The binder covered a surface of β-strands and adjoining loops on the single-stranded DNA-binding protein from Aerococcus, where exposed aromatic and aliphatic side chains lay among polar and charged ones. The design was a three-helix minibinder of 65 residues. All structures and binding changes were computational predictions, and none was confirmed by measurement.

Target sequence: MNQVACIGRLAVDVEIKEFANGNAVLNNLIAINRRNSQKQEADFIPIVAWNGTARLIAKYLEKGDELGLVGRIQSRRYENKAGHNQTAIEIVISDVTFLRKKVSDADKVMTIQVAKD

Starting binder sequence: SDLEELMEYDSRQLRKLLKMGDSEAARLFLRSAASQIEEFGSDGSSEDRSEADRFIRELEEEADQ

Modelled complex:
Amino acid sequence: MNQVACIGRLAVDVEIKEFANGNAVLNNLIAINRRNSQKQEADFIPIVAWNGTARLIAKYLEKGDELGLVGRIQSRRYENKAGHNQTAIEIVISDVTFLRKKVSDADKVMTIQVAKD
Amino acid sequence: SDLEELMEYDSRQLRKLLKMGDSEAARLFLRSAASQIEEFGSDGSSEDRSEADRFIRELEEEADQ
């Protein structure tokens, strides 16, 4: 099983990229605070969203907004300019939960989640 | 091509991070973007693979300043 759930804030201006074939991608960073930590520490983790999830994030969220997400951890390798293998770690988002009540009441916020996508 | 469009998109996002002055965040994003570009370039075209490799080097140079 490969599943992660976390709450954090978007660290980069939100921009979606749509391709001619109808696919879409959204790359960003999530800043995750350690809520039960004695220190005010944040982890910055790359996030990737595809298609419906990407469109939902781009429609409702901005840089600095808080969100909940469920996804999987993906580890990839690439070769840097010095010829060394590097490891990239990212979260591929499967579900998004909006934690801000900007639209109306809490019921509308709960019905916007992406689980059906 | 989709590879060129993705490369332009990732460049824009990286530049946003660099303007914020947070070099650690930019490096984390760079690694994710580079791996994504390498995967897109692996679809079998030697021209695409060469372009992806060159782009990754350019991203790293830009991030290193």

Helix 1 of the binder ran along target residues V12 to F19 and met N27. Helix 2 reached from target F44 and P46 to R76 and Y78, and helix 3 lay against the loop around target K81. Each step mutated the current lead, initially the starting binder, and was compared with it.

The first step was L6W, at a helix 1 leucine that packed on target F19. Carrying this mutation, the modelled complex appeared about as stable as the current lead, which was retained. The tryptophan kept F19 and also reached target W50, suggesting room for a larger side chain but little benefit from it.

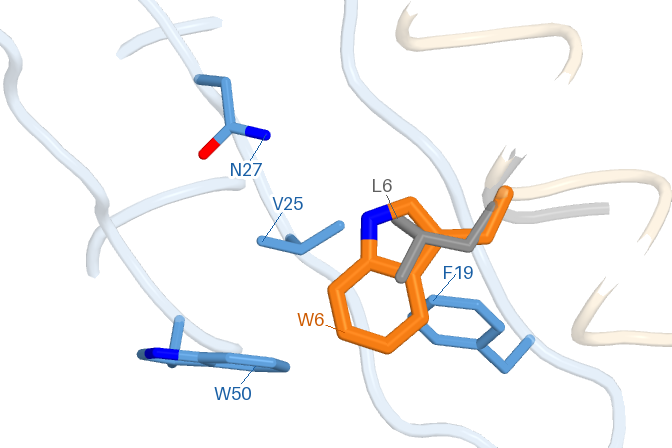
L6W near target F19 and W50, with the old side chain in gray, the new one in orange and target residues in blue. Throughout, dashed lines are the polar contacts of just the one model drawn; the text goes by what most predictions agree on, which may be fewer bonds.

F29Y/A34F changed two helix 2 residues that rested on target N27 and Y78, respectively. Following these mutations, the binder was predicted to bind more weakly. No reliable pose emerged. The added hydroxyl or the new ring may have crowded the interface, but their effects could not be separated.

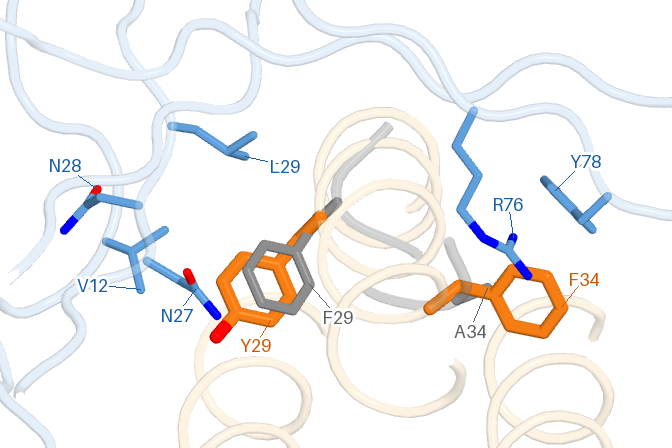
F29Y/A34F with target V12, N27, N28, L29, R76 and Y78.

M20G/D64N replaced a helix 1 methionine lying against target K63 and a helix 3 aspartate paired with target K81. Predicted binding showed essentially no change, and the current lead stayed. G20 made no consistent contact and N64 only grazed K81, while binder K16 gained a salt bridge to target D13. Neither original contact seemed essential in this background.

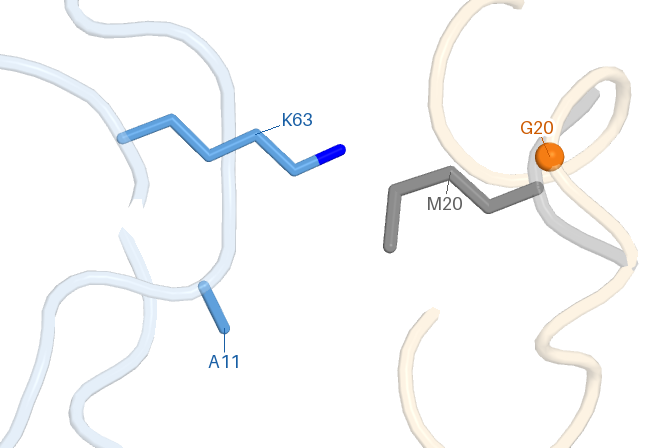
M20G with target A11 and K63.

L28F/F29V altered helix 2 neighbours that packed on target F44 and N27, respectively. The variant behaved in the models as a severely compromised binder, and it could not be placed with confidence. Shifting bulk from position 29 to 28 may have spoiled the fit, and valine is also a poor helix former.

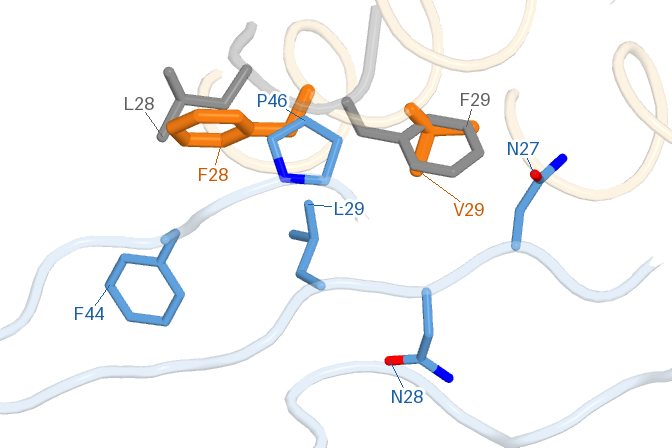
L28F/F29V with target N27, N28, L29, F44 and P46.

D10S/L17A shortened two helix 1 residues: the aspartate had hydrogen-bonded to target N27, and the leucine had packed on target V12 and L29. With this pair, the computed complex appeared far more stable, and the variant became the current lead. S10 made no lasting contact and A17 only brushed V12, but binder M20 now packed on target A11, L29 and F44. Binder L28 left F44. The smaller side chains may have let helix 1 settle differently, although neither mutation could be credited alone.

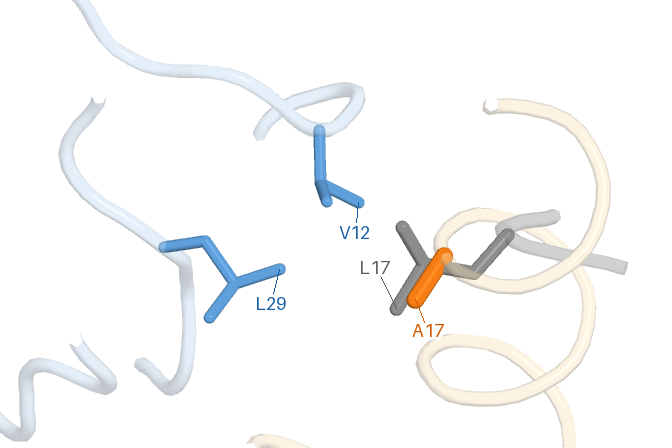
L17A with target V12 and L29.

E60K reversed a helix 3 charge. The glutamate had packed on target N80 and K81 and hydrogen-bonded to Y78 and the K81 backbone. Binding was predicted to be weaker after the change. K60 made only marginal contact with Y78, and binder D64 lost its salt bridge to K81. Lysine's side chain cannot accept hydrogen bonds, and its charge was probably unwelcome beside target K81.

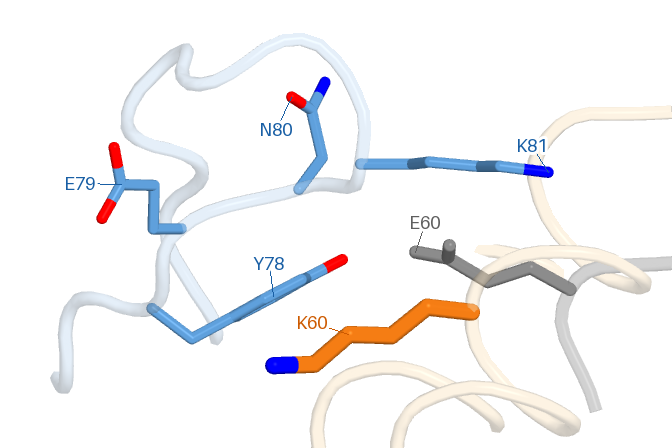
E60K with target Y78, E79, N80 and K81.

A25M enlarged a helix 2 alanine that sat against target F44. Predicted binding moved sharply downward. The methionine touched both F44 and target L29, but binder M20 lost target A11 and L29, and binder Q13 lost its hydrogen bond to the target D13 backbone. The longer side chain probably competed for space that helix 1 already used.

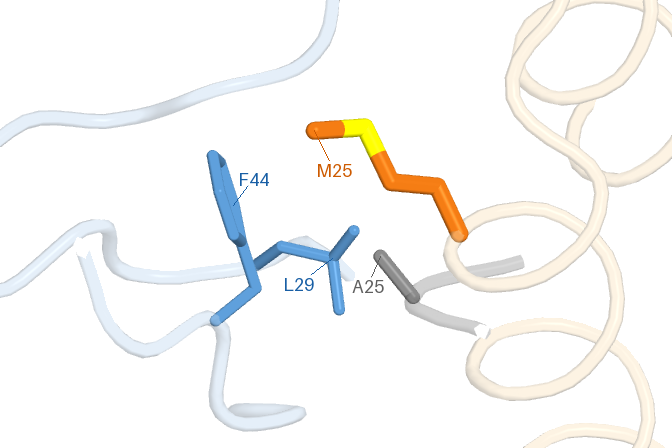
A25M with target L29 and F44.

A17S/F29L changed an alanine at the edge of target V12 and a phenylalanine that now lay across target N27, N28 and L29. This variant was predicted to be a much poorer binder. S17 remained marginal, while the new leucine packed on target V12, N28 and L29 but not N27. Several helix 1 contacts also disappeared. A flat ring may cover this strand better, though a polar serine beside V12 could also have contributed.

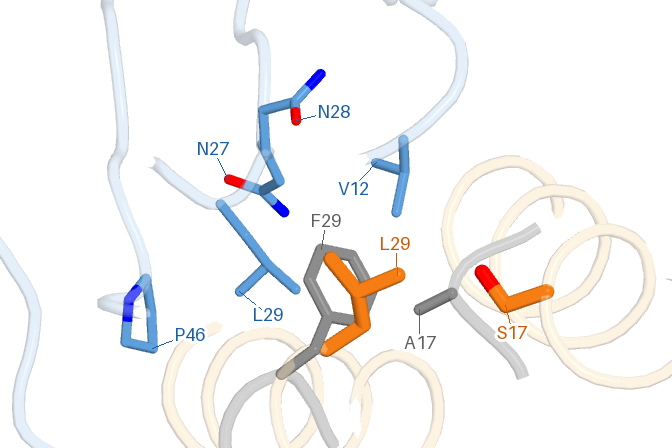
A17S/F29L with target V12, N27, N28, L29 and P46.

Y9R/A25K replaced the alanine against target F44 and a helix 1 tyrosine that packed on target E15, K17, V25 and N27 and hydrogen-bonded to the E15 and N27 backbone. The modelled complex appeared far less stable than the current lead. No dependable pose was found. Losing the tyrosine's many contacts or forcing a long, charged side chain against F44 could each have been responsible.

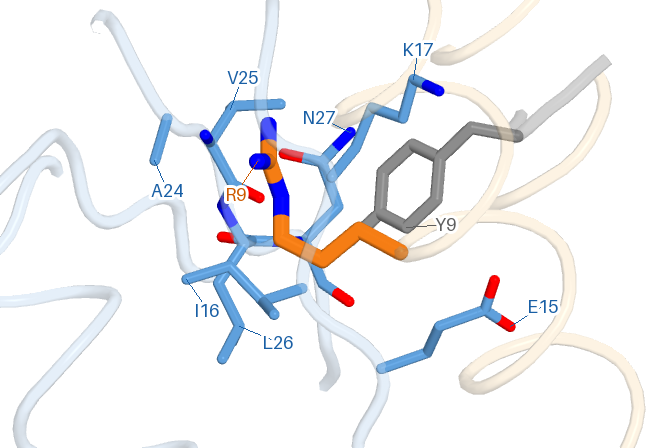
Y9R, with the variant laid onto the earlier design's pose, beside target E15, K17, V25 and N27.

L6I/A25F altered the residues resting on target F19 and F44, respectively. The binder was then expected to bind much more weakly. I6 kept F19, and F25 packed on target L29 and F44, but binder M20 lost L29 and binder S32 lost target P46. The resemblance to A25M suggested crowding at position 25, without clearing L6I.

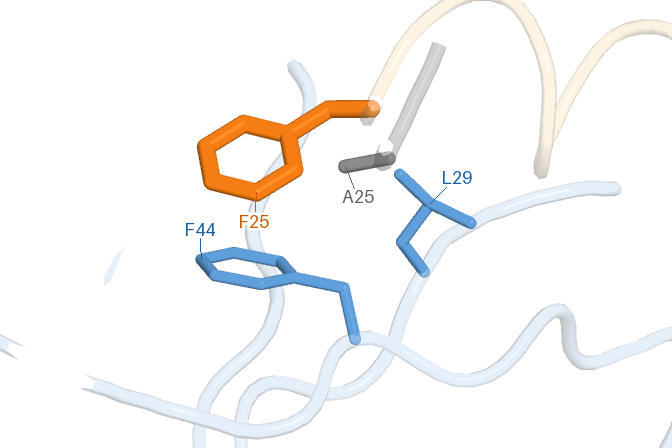
A25F with target L29 and F44.

Q13E/L28M changed a helix 1 glutamine that hydrogen-bonded to the target backbone at D13 and N27, and a leucine now on target P46. The predicted direction of binding was downward. M28 kept P46, whereas E13 lost the hydrogen bonds and sat near target E15. Repulsion between the carboxylates, together with loss of the amide donor, was the likelier cause.

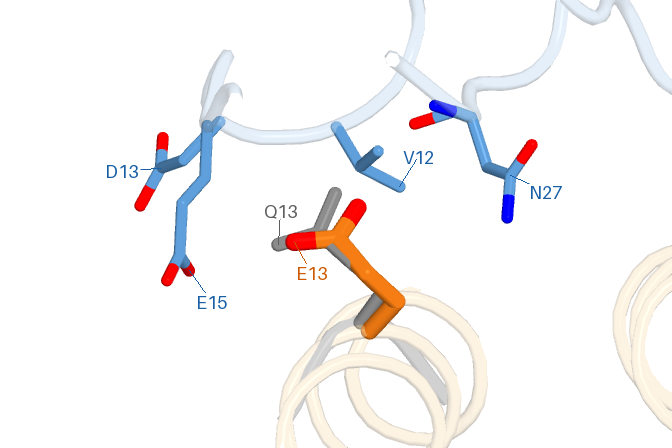
Q13E with target V12, D13, E15 and N27.

L30F replaced a helix 2 leucine that scarcely reached target Y78. The variant behaved as an improved binder in the predictions and became the current lead. F30 packed on Y78, while binder S35, I56 and E60 gave up contacts with that residue. Binder F40 gained target F19, and binder E61 paired with target K81. Packing between the two aromatic side chains plausibly outweighed the losses.

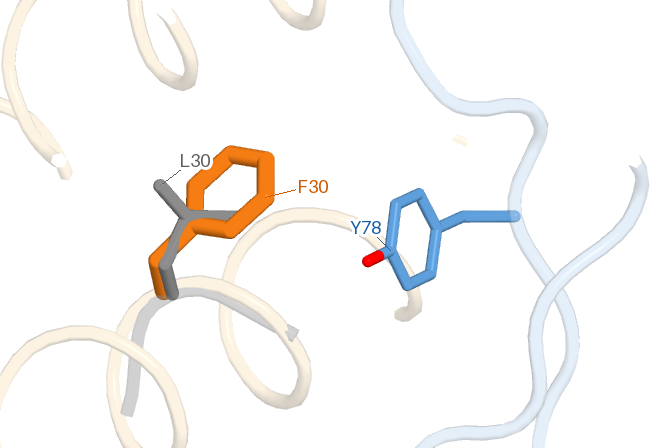
L30F with target Y78.

E60N/D64R removed two helix 3 acids, the first lying on target N80 and K81 and bonded to the K81 backbone, the second salt-bridged to K81. The computed complex appeared far less stable. N60 hardly touched K81, R64 had no stable partner, and binder F30 and F40 lost their aromatic contacts. Because D64N had been tolerated alongside M20G, the loss of E60 or the added positive charge seemed the more probable cause.

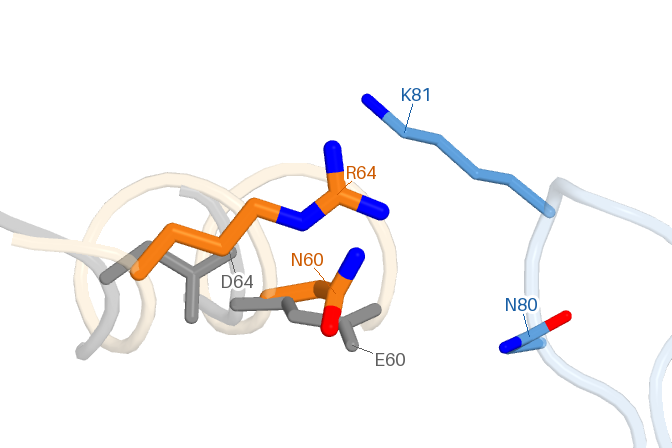
E60N/D64R with target N80 and K81.

R12E/F30W changed a helix 1 arginine salt-bridged to target E15 and the phenylalanine on target Y78. Predicted binding was much weaker afterwards. E12 made no persistent contact, and W30 only skimmed Y78. The charge reversal probably disfavored the approach to E15, and the larger ring may have fitted poorly, but their shares were unresolved.

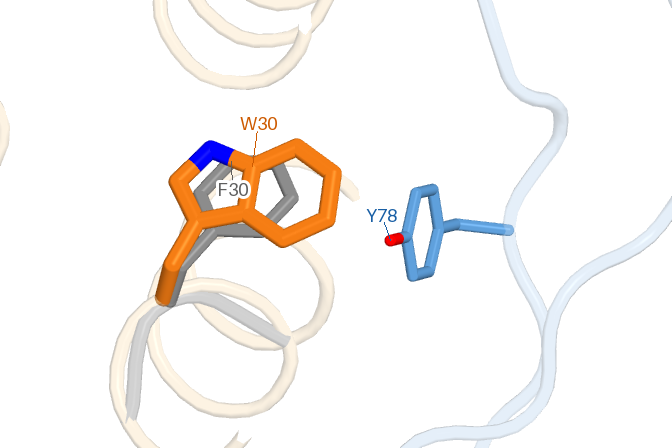
F30W with target Y78.

L28A/E60D shortened the leucine on target P46 and the glutamate on target N80 and K81. The models showed a large downward shift in binding. A28 still touched P46, and D60 kept both its packing on K81 and the backbone hydrogen bond, but lost N80. These modest contact changes did not readily explain the size of the effect.

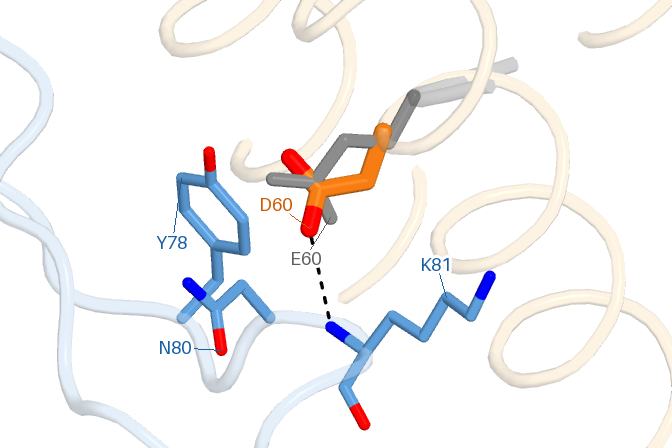
E60D with target Y78, N80 and K81.

E60D was then made alone, at the same glutamate against target N80 and K81. This variant too was predicted to be a severely compromised binder. D60 packed only on K81, without the backbone hydrogen bond, and binder E61 lost its salt bridge to K81. The mutation was therefore sufficient for a large decline, leaving the effect of L28A unknown. Since the charge was conserved, glutamate's extra reach probably mattered.

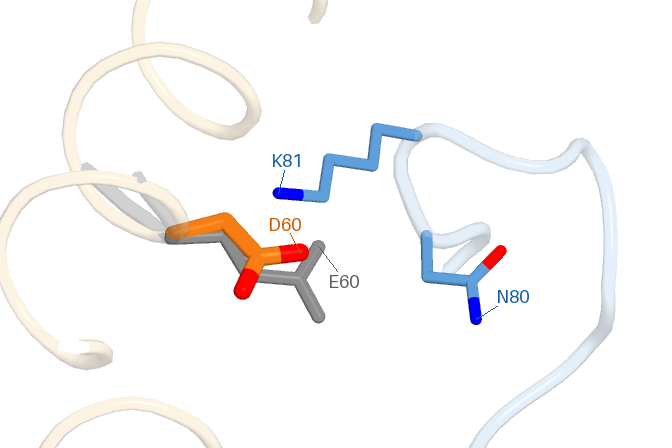
E60D with target N80 and K81.

A33L/E39A changed two helix 2 residues, an alanine with no regular target contact and a glutamate salt-bridged to target R76. Carrying both, the modelled complex appeared more stable, and the variant became the current lead. L33 packed on target N27, while A39 was nearly out of reach of R76. Binder K16 gained a hydrogen bond to the target D13 backbone as binder Q13 lost one, and binder M20 traded target L29 for V12. New packing may have outweighed an exposed salt bridge, though neither mutation was tested alone.

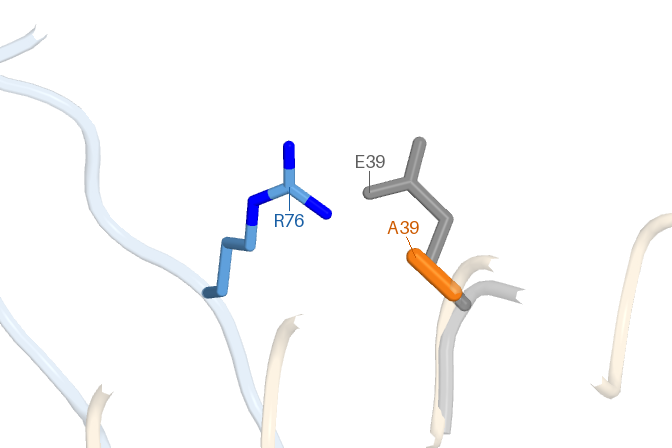
E39A with target R76.

L33V/R57S shortened the leucine on target N27 and a helix 3 arginine that packed on target K81. Following this change, the binder was predicted to bind more weakly. V33 no longer held a target contact, S57 barely reached K81, and binder K16 lost its bond to the D13 backbone. Both new side chains were probably too short, and either could have caused the decline.

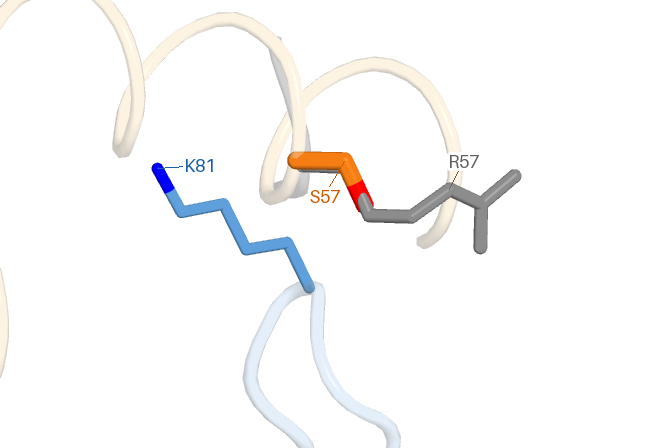
R57S with target K81.

The best design overall was D10S/L17A/L30F/A33L/E39A. It was predicted to bind far better than the starting binder, with a confidently modelled interface.

Final binder sequence: SDLEELMEYSSRQLRKALKMGDSEAARLFFRSLASQIEAFGSDGSSEDRSEADRFIRELEEEADQ

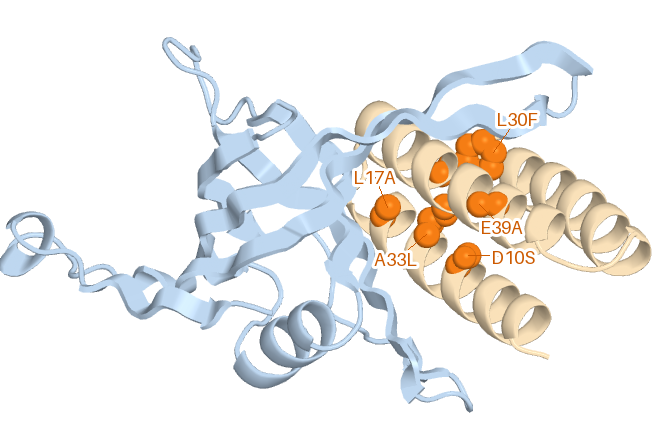
The final complex, with the target in pale blue, the binder in pale orange and the side chains that differ from the start as orange spheres.

Taken together, the predictions favored a binder that covered the target strand around N27 with Y9, F29 and L33, and that hydrogen-bonded to it through Y9 and a neutral Q13. They favored basic R12 and K16 opposite target E15, phenylalanine at position 30 against target Y78, and a full-length glutamate at position 60 against target N80 and K81. Small residues at positions 10 and 17, tested as a pair, accompanied the largest predicted gain, with binder M20 packing on target A11 and F44. Position 25 was best left as alanine, whereas position 6 tolerated tryptophan and the salt bridge to target R76 appeared dispensable. The predictions argued against bulk at position 25, acids facing target E15, and shorter or positive side chains at position 60, with the evidence firmest where a mutation had been made alone.